# Minibinder variants against an Aspergillus transglycosylase SLT domain-containing protein

A methionine flanked by small residues marks the largely helical site studied on this Aspergillus transglycosylase SLT domain-containing protein. All structures and binding outcomes here were predictions, with no affinity measurements behind them.

Target sequence: MKLSHTAILLFTIFQSSLAIPEKRADDPATIAAIKVMAHRMVKNGESYNCLAAIIDRQSGWDYEAKNPSSGAYGLFQAYPPDRMASAGGDWKTNPETQLEWGLDYIRSRHRTACAAWKTLKETGSW

Starting binder, 85 residues: VRRRRRALFRRYFPRFLGILDRIAEELAERRAQGRGDPTDERLREIEREIRRAAADDDDDLDDDDIEDIIDFLREVFAELAAAAQ

Co-folded model of the target and the binder:
């Protein structure tokens, strides 16, 4: 397709309107907010450090992270991802719901965040 | 279960993202100058904007709810400042 100077200009203007300044799940302020949420949900610093290590390794704190092969999703890379619905229907877009799910999973499966982190480090799964 | 506070936080999360943009921009500027936290005056400006936004909504937010939101944002700011070091 041949593009004239006018078509190039109109295409550039159109692209500018499509580049909506939206908050990304991985920007520093959003990650900081999720870290504060996580810290408030656990009572001691050791448990938080272990929880934070899990989240960092699983998703880098990107609550919209998706594994393209498996479909694992979110802060904890839950699989299948809709299991997070047990903590709330808004799990795709609400990191607080994902955190609540992950803490419930840790409690039921490993009892403590530090036990879960140890398992993840040693076996690559948790 | 405190379903009401979860719903209020989720409702205001888009507005928090807008305020978080402002915080990140200030921290990026201060990092370029080798500085840490912003001044108390800037924190008060953010606080006033939060109170104004909460007052514009038809929500039944009481003063405790608004203070919880402001305390959360102060903690986010502290976390961002710590990450800057």
């Amino acid at each position: 397709m041949k593009l004239s100077h006018t078509a190039i200009l109109l295409f550039t203007i159109f692209q500018s309107s499509l580049a909506i300044p939206e908050k990304r799940a991985d920007d520093p302020a959003t990650i900081a907010a999720i870290k504060v949420m996580a810290h408030r949900m656990v009572k001691n610093g050791e448990s938080y450090n272990c929880l934070a290590a899990i989240i960092d390794r699983q998703s880098g704190w990107d609550y919209e992270a998706k594994n393209p092969s498996s479909g694992a999703y979110g802060l904890f890379q839950a699989y299948p991802p809709d299991r997070m619905a047990s903590a709330g229907g808004d799990w795709k877009t609400n990191p607080e719901t994902q955190l609540e799910w992950g803490l419930d999973y840790i409690r039921s499966r490993h009892r403590t965040a530090c036990a879960a982190w140890k398992t993840l480090k040693e076996t690559g799964s948790w | 279960v405190r379903r009401r506070r979860r719903a209020l936080f989720r409702r205001y999360f888009p507005r928090f993202l807008g305020i978080l943009d402002r915080i990140a921009e200030e921290l990026a500027e201060r990092r370029a100058q080798g500085r840490g936290d912003p001044t108390d005056e800037r924190l008060r400006e953010i606080e006033r904007e939060i109170r104004r936004a909460a007052a514009d909504d038809d929500d039944d937010l009481d003063d405790d709810d608004i203070e919880d939101i402001i305390d959360f944002l102060r903690e986010v700011f502290a976390e961002l400042a710590a990450a800057a070091q």

Initially, binder F9, F13 and F72 surrounded that methionine, target M37. Binder helix 3 lay along target A32, A33 and V36, while R6, R10 and D21 of helix 1 formed salt bridges with target E100, D90 and K23, respectively. Each variant was compared with its parent sequence, the best design up to that point. Mutated positions always refer to the binder.

## 1. Positions 17, 21 and 76

With L to Y at position 17, D to E at 21 and V to P at 76, the binder was predicted to bind far worse. It could not be placed reliably. L17 and D21 had contacted target K23, and V76 had rested on target A32, A33 and V36. Proline may have distorted helix 3, although its effect was not isolated.

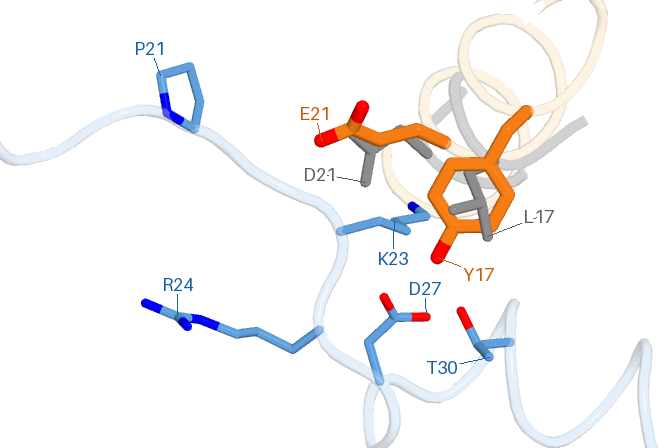
L17Y and D21E near target K23 and T30, overlaid on the parent pose, with old side chains gray, new ones orange and target residues blue. The close-ups each come from a single predicted structure, whose polar contacts are dashed; the description keeps to bonds found in a majority of the models.

## 2. Positions 17, 71, 75 and 79

Combining L to Y at position 17, D to E at 71, E to Q at 75 and E to L at 79 was very harmful to predicted binding. No dependable pose emerged. The mutations removed the charge pairing E75 with target R40 and altered packing on target T30, A32 and K35. Y17 recurred from variant 1, suggesting, without proving, that its ring fitted poorly.

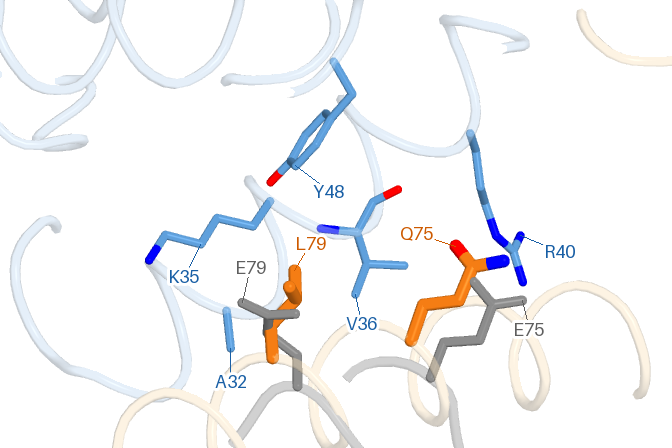
E79L and E75Q overlaid on the parent pose beside target A32, K35, V36 and R40.

## 3. Position 72

Changing F to Y at position 72 gave the parent sequence a large predicted advantage. F72 had nestled among target A33, V36, M37 and R40, whereas the variant's placement was uncertain. Tyrosine adds only a hydroxyl, so this mostly nonpolar patch probably lacked room or a hydrogen-bond partner for it.

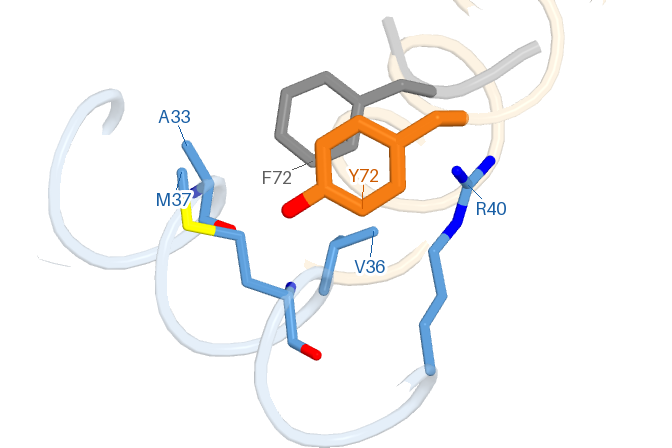
F72Y overlaid on the parent pose among target A33, V36, M37 and R40.

## 4. Positions 5, 21, 37 and 75

Together, R to F at position 5, D to R at 21, D to L at 37 and E to Q at 75 strengthened the predicted interaction. F5 packed on target M37, where R5 had made no lasting contact. R21 traded the salt bridge to target K23 for one to D27, and hydrogen-bonded to target T30 and the R24 backbone. Q75 held target R40 by a hydrogen bond, while binder L37 stayed off the interface.

The pose shifted, with binder R6 and R10 reaching target E96 and F13 leaving target M37. The added packing and polar bonds plausibly both helped. This variant became the parent sequence.

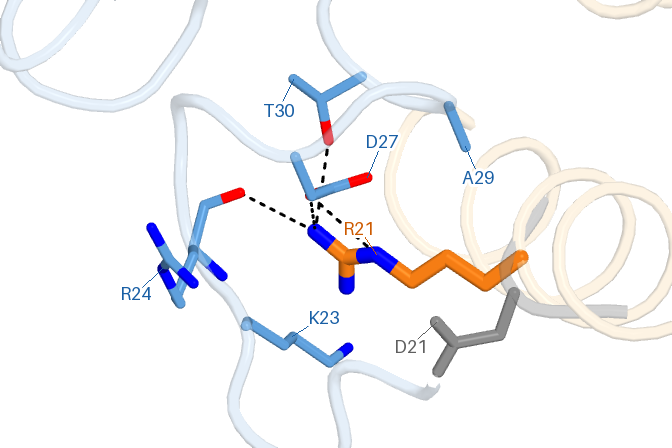
D21R with target K23, R24, D27 and T30.

## 5. Positions 6, 21, 78 and 79

With R to A at position 6, R to E at 21, A to G at 78 and E to T at 79, the binder was expected to bind far worse. Its pose was unresolved. The mutations stripped away side chains that had bridged to target E96, E100, D27 and K35. An acid near target D27 and a helix-weakening glycine were further possible costs.

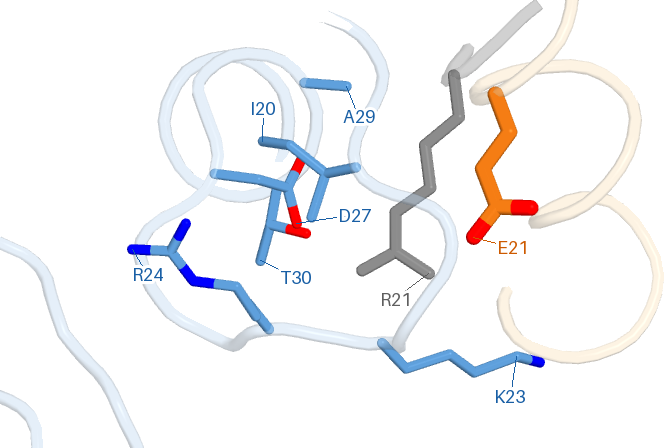
R21E overlaid on the parent pose near target R24, D27 and T30.

## 6. Positions 6 and 75

For predicted binding, R to E at position 6 with Q to E at 75 was harmful. E75 restored a salt bridge to target R40, but E6 put a negative charge beside target E96, where R6 had paired with E96 and E100. Binder R10 also lost target D90. Repulsion at position 6 seemed the likelier cause.

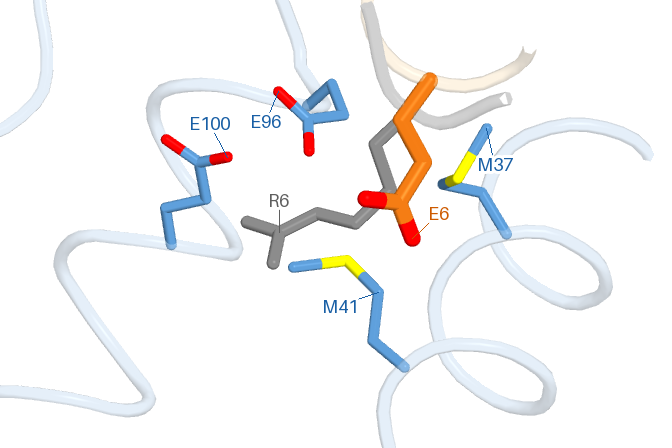
R6E near target M37, M41, E96 and E100.

## 7. Positions 10, 75 and 80

Against R to T at position 10, Q to E at 75 and L to E at 80, the parent sequence held a large computed advantage. The variant lacked a trustworthy pose. R10 had bridged to target D90, E96 and E100 and hydrogen-bonded with A87, N94 and T97, a network threonine was probably too short to sustain. E80 also introduced charge where leucine had covered nonpolar target P28 and A32.

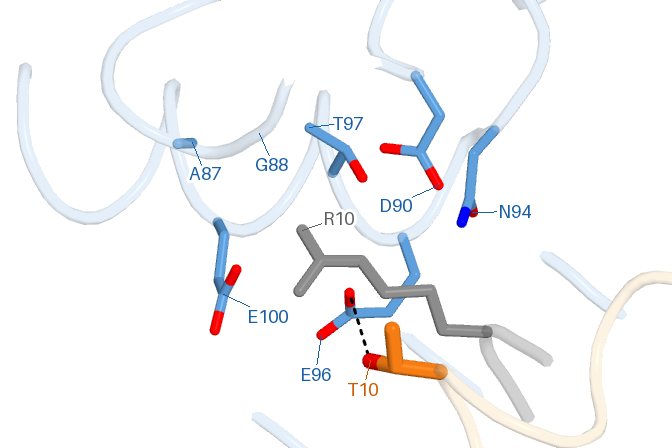
R10T with target A87, D90, N94, E96, T97 and E100.

## 8. Positions 5 and 6

Pairing F to M at position 5 with R to L at 6 weakened the modelled interaction. M5 only grazed target R40, giving up the packing of F5 on target M37. L6 reached target M41 but could not form salt bridges with E96 and E100, and binder R21 lost its bridge to target D27. The new hydrophobic contact apparently did not compensate.

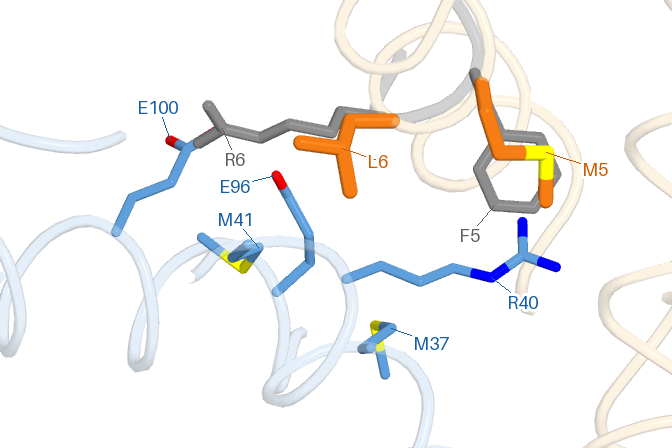
R6L and F5M with target M37, R40, M41, E96 and E100.

## 9. Positions 25 and 71

With E to D at position 25 and D to R at 71, the binder was predicted to bind about as well as before. Position 25 had no persistent contact either way. D71 had only brushed target R40, and R71 brought a like charge near it without evident cost, perhaps because flexible side chains at the rim can move apart. The parent sequence was retained.

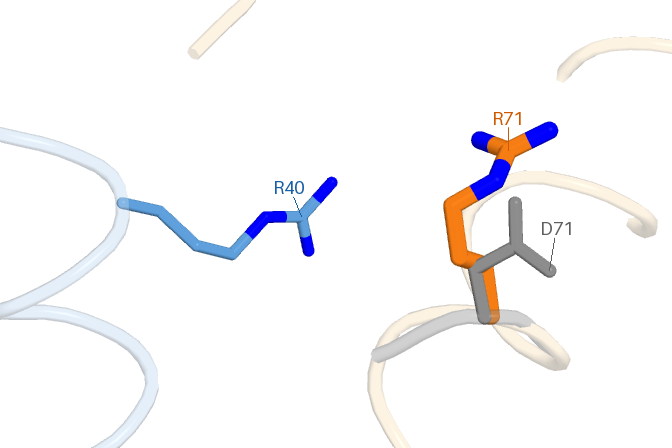
D71R beside target R40.

## 10. Positions 10, 25, 68 and 80

The combination of R to K at position 10, E to Q at 25, D to L at 68 and L to W at 80 harmed predicted binding. K10 kept target A87, E96 and E100 but lost D90, N94 and the hydrogen bond to T97, consistent with lysine having fewer hydrogen-bond donors. W80 kept target P28 but lost A32, and binder E79 lost its bridge to target K35. Neither Q25 nor L68 engaged the target.

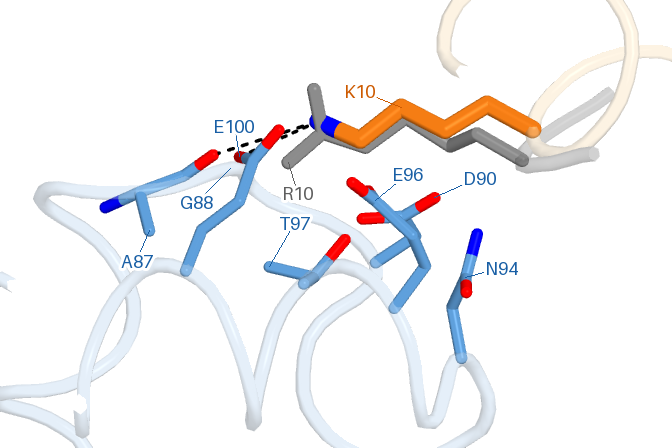
R10K among target A87, D90, N94, E96, T97 and E100.

## 11. Positions 14, 17 and 79

Changing P to H at position 14, L to V at 17 and E to I at 79 gave the variant the predicted advantage. P14 had hardly reached the target, whereas H14 hydrogen-bonded to the backbone of target T93. V17 preserved packing on target T30. I79 kept target A32 but gave up K35, and binder R10 lost its bridge to target D90. The new hydrogen bond, a helix freed of proline or a less polar neighbor for A32 could each have contributed. All three mutations were carried forward.

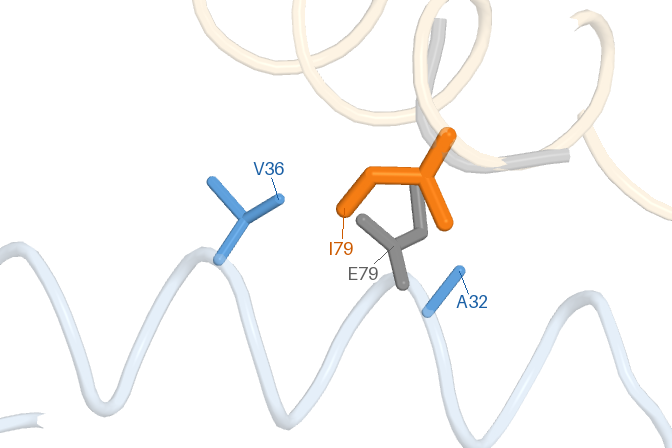
E79I beside target A32 and V36, with the old binder overlaid on the new pose.

## 12. Position 75

Alone, Q to E at position 75 made the computed interaction stronger. Packing on target V36 persisted, and the hydrogen bond to target R40 became a salt bridge, while binder D71 lost its own bridge to R40. Position 75 thus appeared the better place for an acid, implying that variants 6 and 7 had suffered from their other mutations. E75 joined the parent sequence.

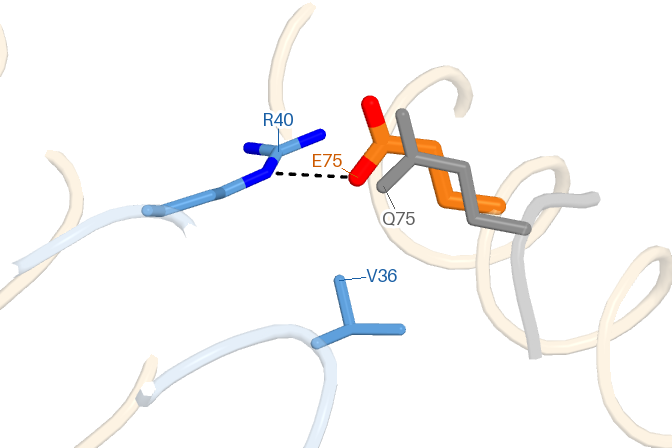
Q75E with target V36 and R40.

## 13. Position 5

With F to L at position 5, the binder was predicted to bind far worse. L5 left target M37 and merely skimmed R40. The pose shifted, and binder R6, F9 and R10 lost packing on target M37, E96 and N94, respectively. As methionine had also missed M37, the phenyl ring seemed to supply a shape that hydrophobicity alone could not.

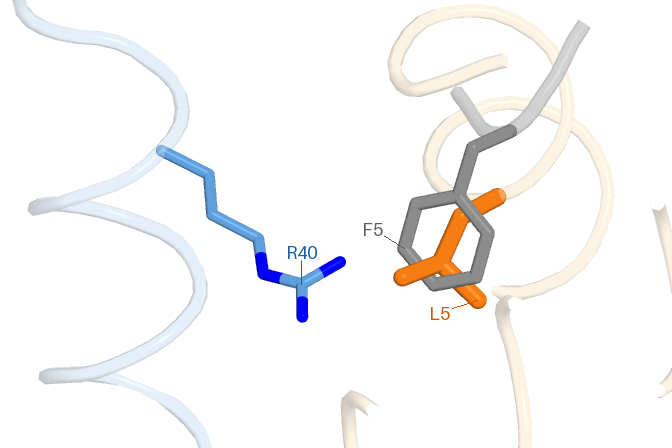
F5L near target R40, with the old binder overlaid on the new pose.

## 14. Positions 13, 21 and 72

Introducing F to P at position 13, R to H at 21 and F to Y at 72 was severely harmful to expected binding. No credible pose was obtained. Y72 had already been damaging alone. In addition, proline removed the ring lying on target Y63 and P95, and the shorter, mostly neutral histidine was unlikely to preserve the bridge to target D27.

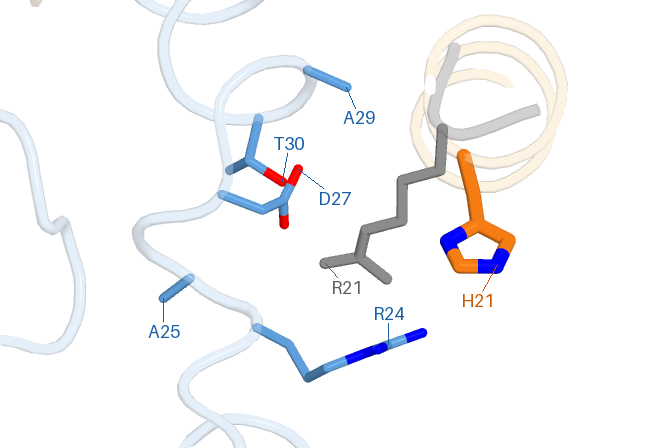
R21H overlaid on the parent pose near target R24, D27, A29 and T30.

## 15. Positions 24 and 25

For A to Y at position 24 with E to A at 25, the predicted advantage went to the variant. A24 had scarcely reached target A29, whereas Y24 packed on target P28, and aromatic rings often stack well on proline. Position 25 remained out of contact, making Y24 the likelier contributor, though alanine may have stabilized the helix. Both mutations were kept.

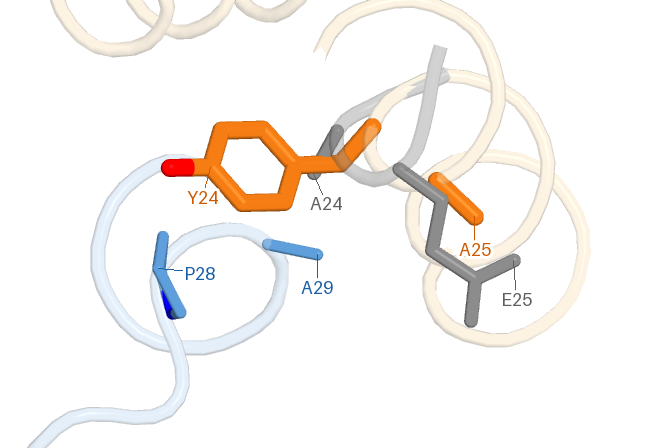
A24Y and E25A with target P28 and A29.

## 16. Position 53

Changing A to N at position 53 left the modelled interaction neither clearly stronger nor weaker. Neither side chain at this helix 2 position engaged the target, and the contacts did not explain an accompanying shift in pose. The mutation was not adopted.

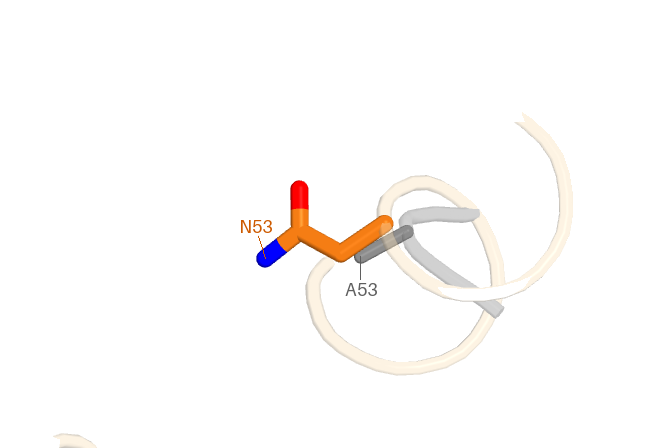
A53N, with no target residue close enough to be drawn.

## 17. Positions 5 and 6

With F to Y at position 5 and R to H at 6, the binder was expected to bind far worse. Y5 packed on target R40 instead of M37. H6 also left target M37 and replaced the salt bridges to E96 and E100 with hydrogen bonds. The pose shifted, and binder R10 lost some of its contacts with target N94, E96 and T97. Either mutation could have unseated this end of helix 1.

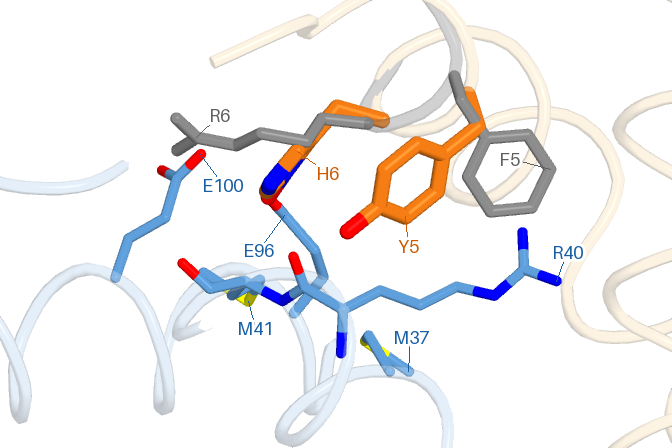
R6H and F5Y near target M37, R40, E96 and E100, with the old binder overlaid on the new pose.

## Final design and target preferences

Variant 15 was the best overall, with a confidently modelled interface and far better predicted binding than the starting design. It carried F5, H14, V17, R21, Y24, A25, L37 and I79, with position 75 back at its original glutamate.

Final sequence: VRRRFRALFRRYFHRFVGILRRIYAELAERRAQGRGLPTDERLREIEREIRRAAADDDDDLDDDDIEDIIDFLREVFAILAAAAQ

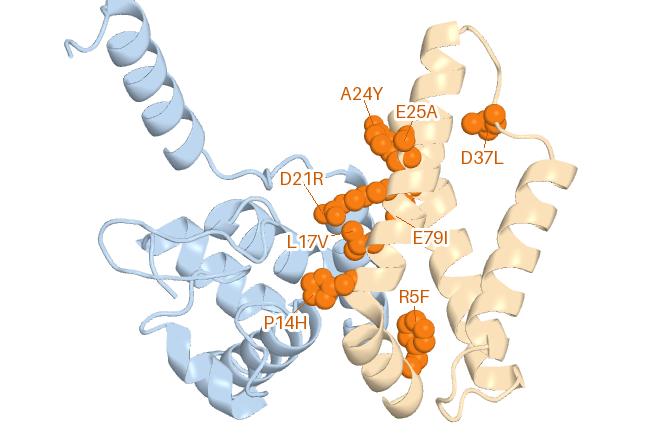
The final complex, with the target pale blue, the binder pale orange and side chains differing from the start as orange spheres.

The predictions favored a hydrophobic center, with binder F5, F9 and F72 around target M37 and F13 on target I34, Y63 and P95. Single mutations supported phenylalanine at positions 5 and 72 specifically. Binder V76, I79, L80 and Y24 covered the nonpolar target stretch from P28 to V36, and V17 rested on target T30.

Around that center, the models favored complementary polar groups: arginine at binder positions 6 and 10 for target E96 and E100, arginine at 21 for target D27, glutamate at 75 for target R40, and histidine at 14 for the target T93 backbone. Of these, only E75 was tested alone.

The predictions argued against tyrosine at binder position 72 and leucine at 5. Less directly, they disfavored acids facing the target's acids, shorter replacements for the interface arginines, and prolines in the contacting helices. The substitutions tried at binder positions 53 and 71 made little predicted difference.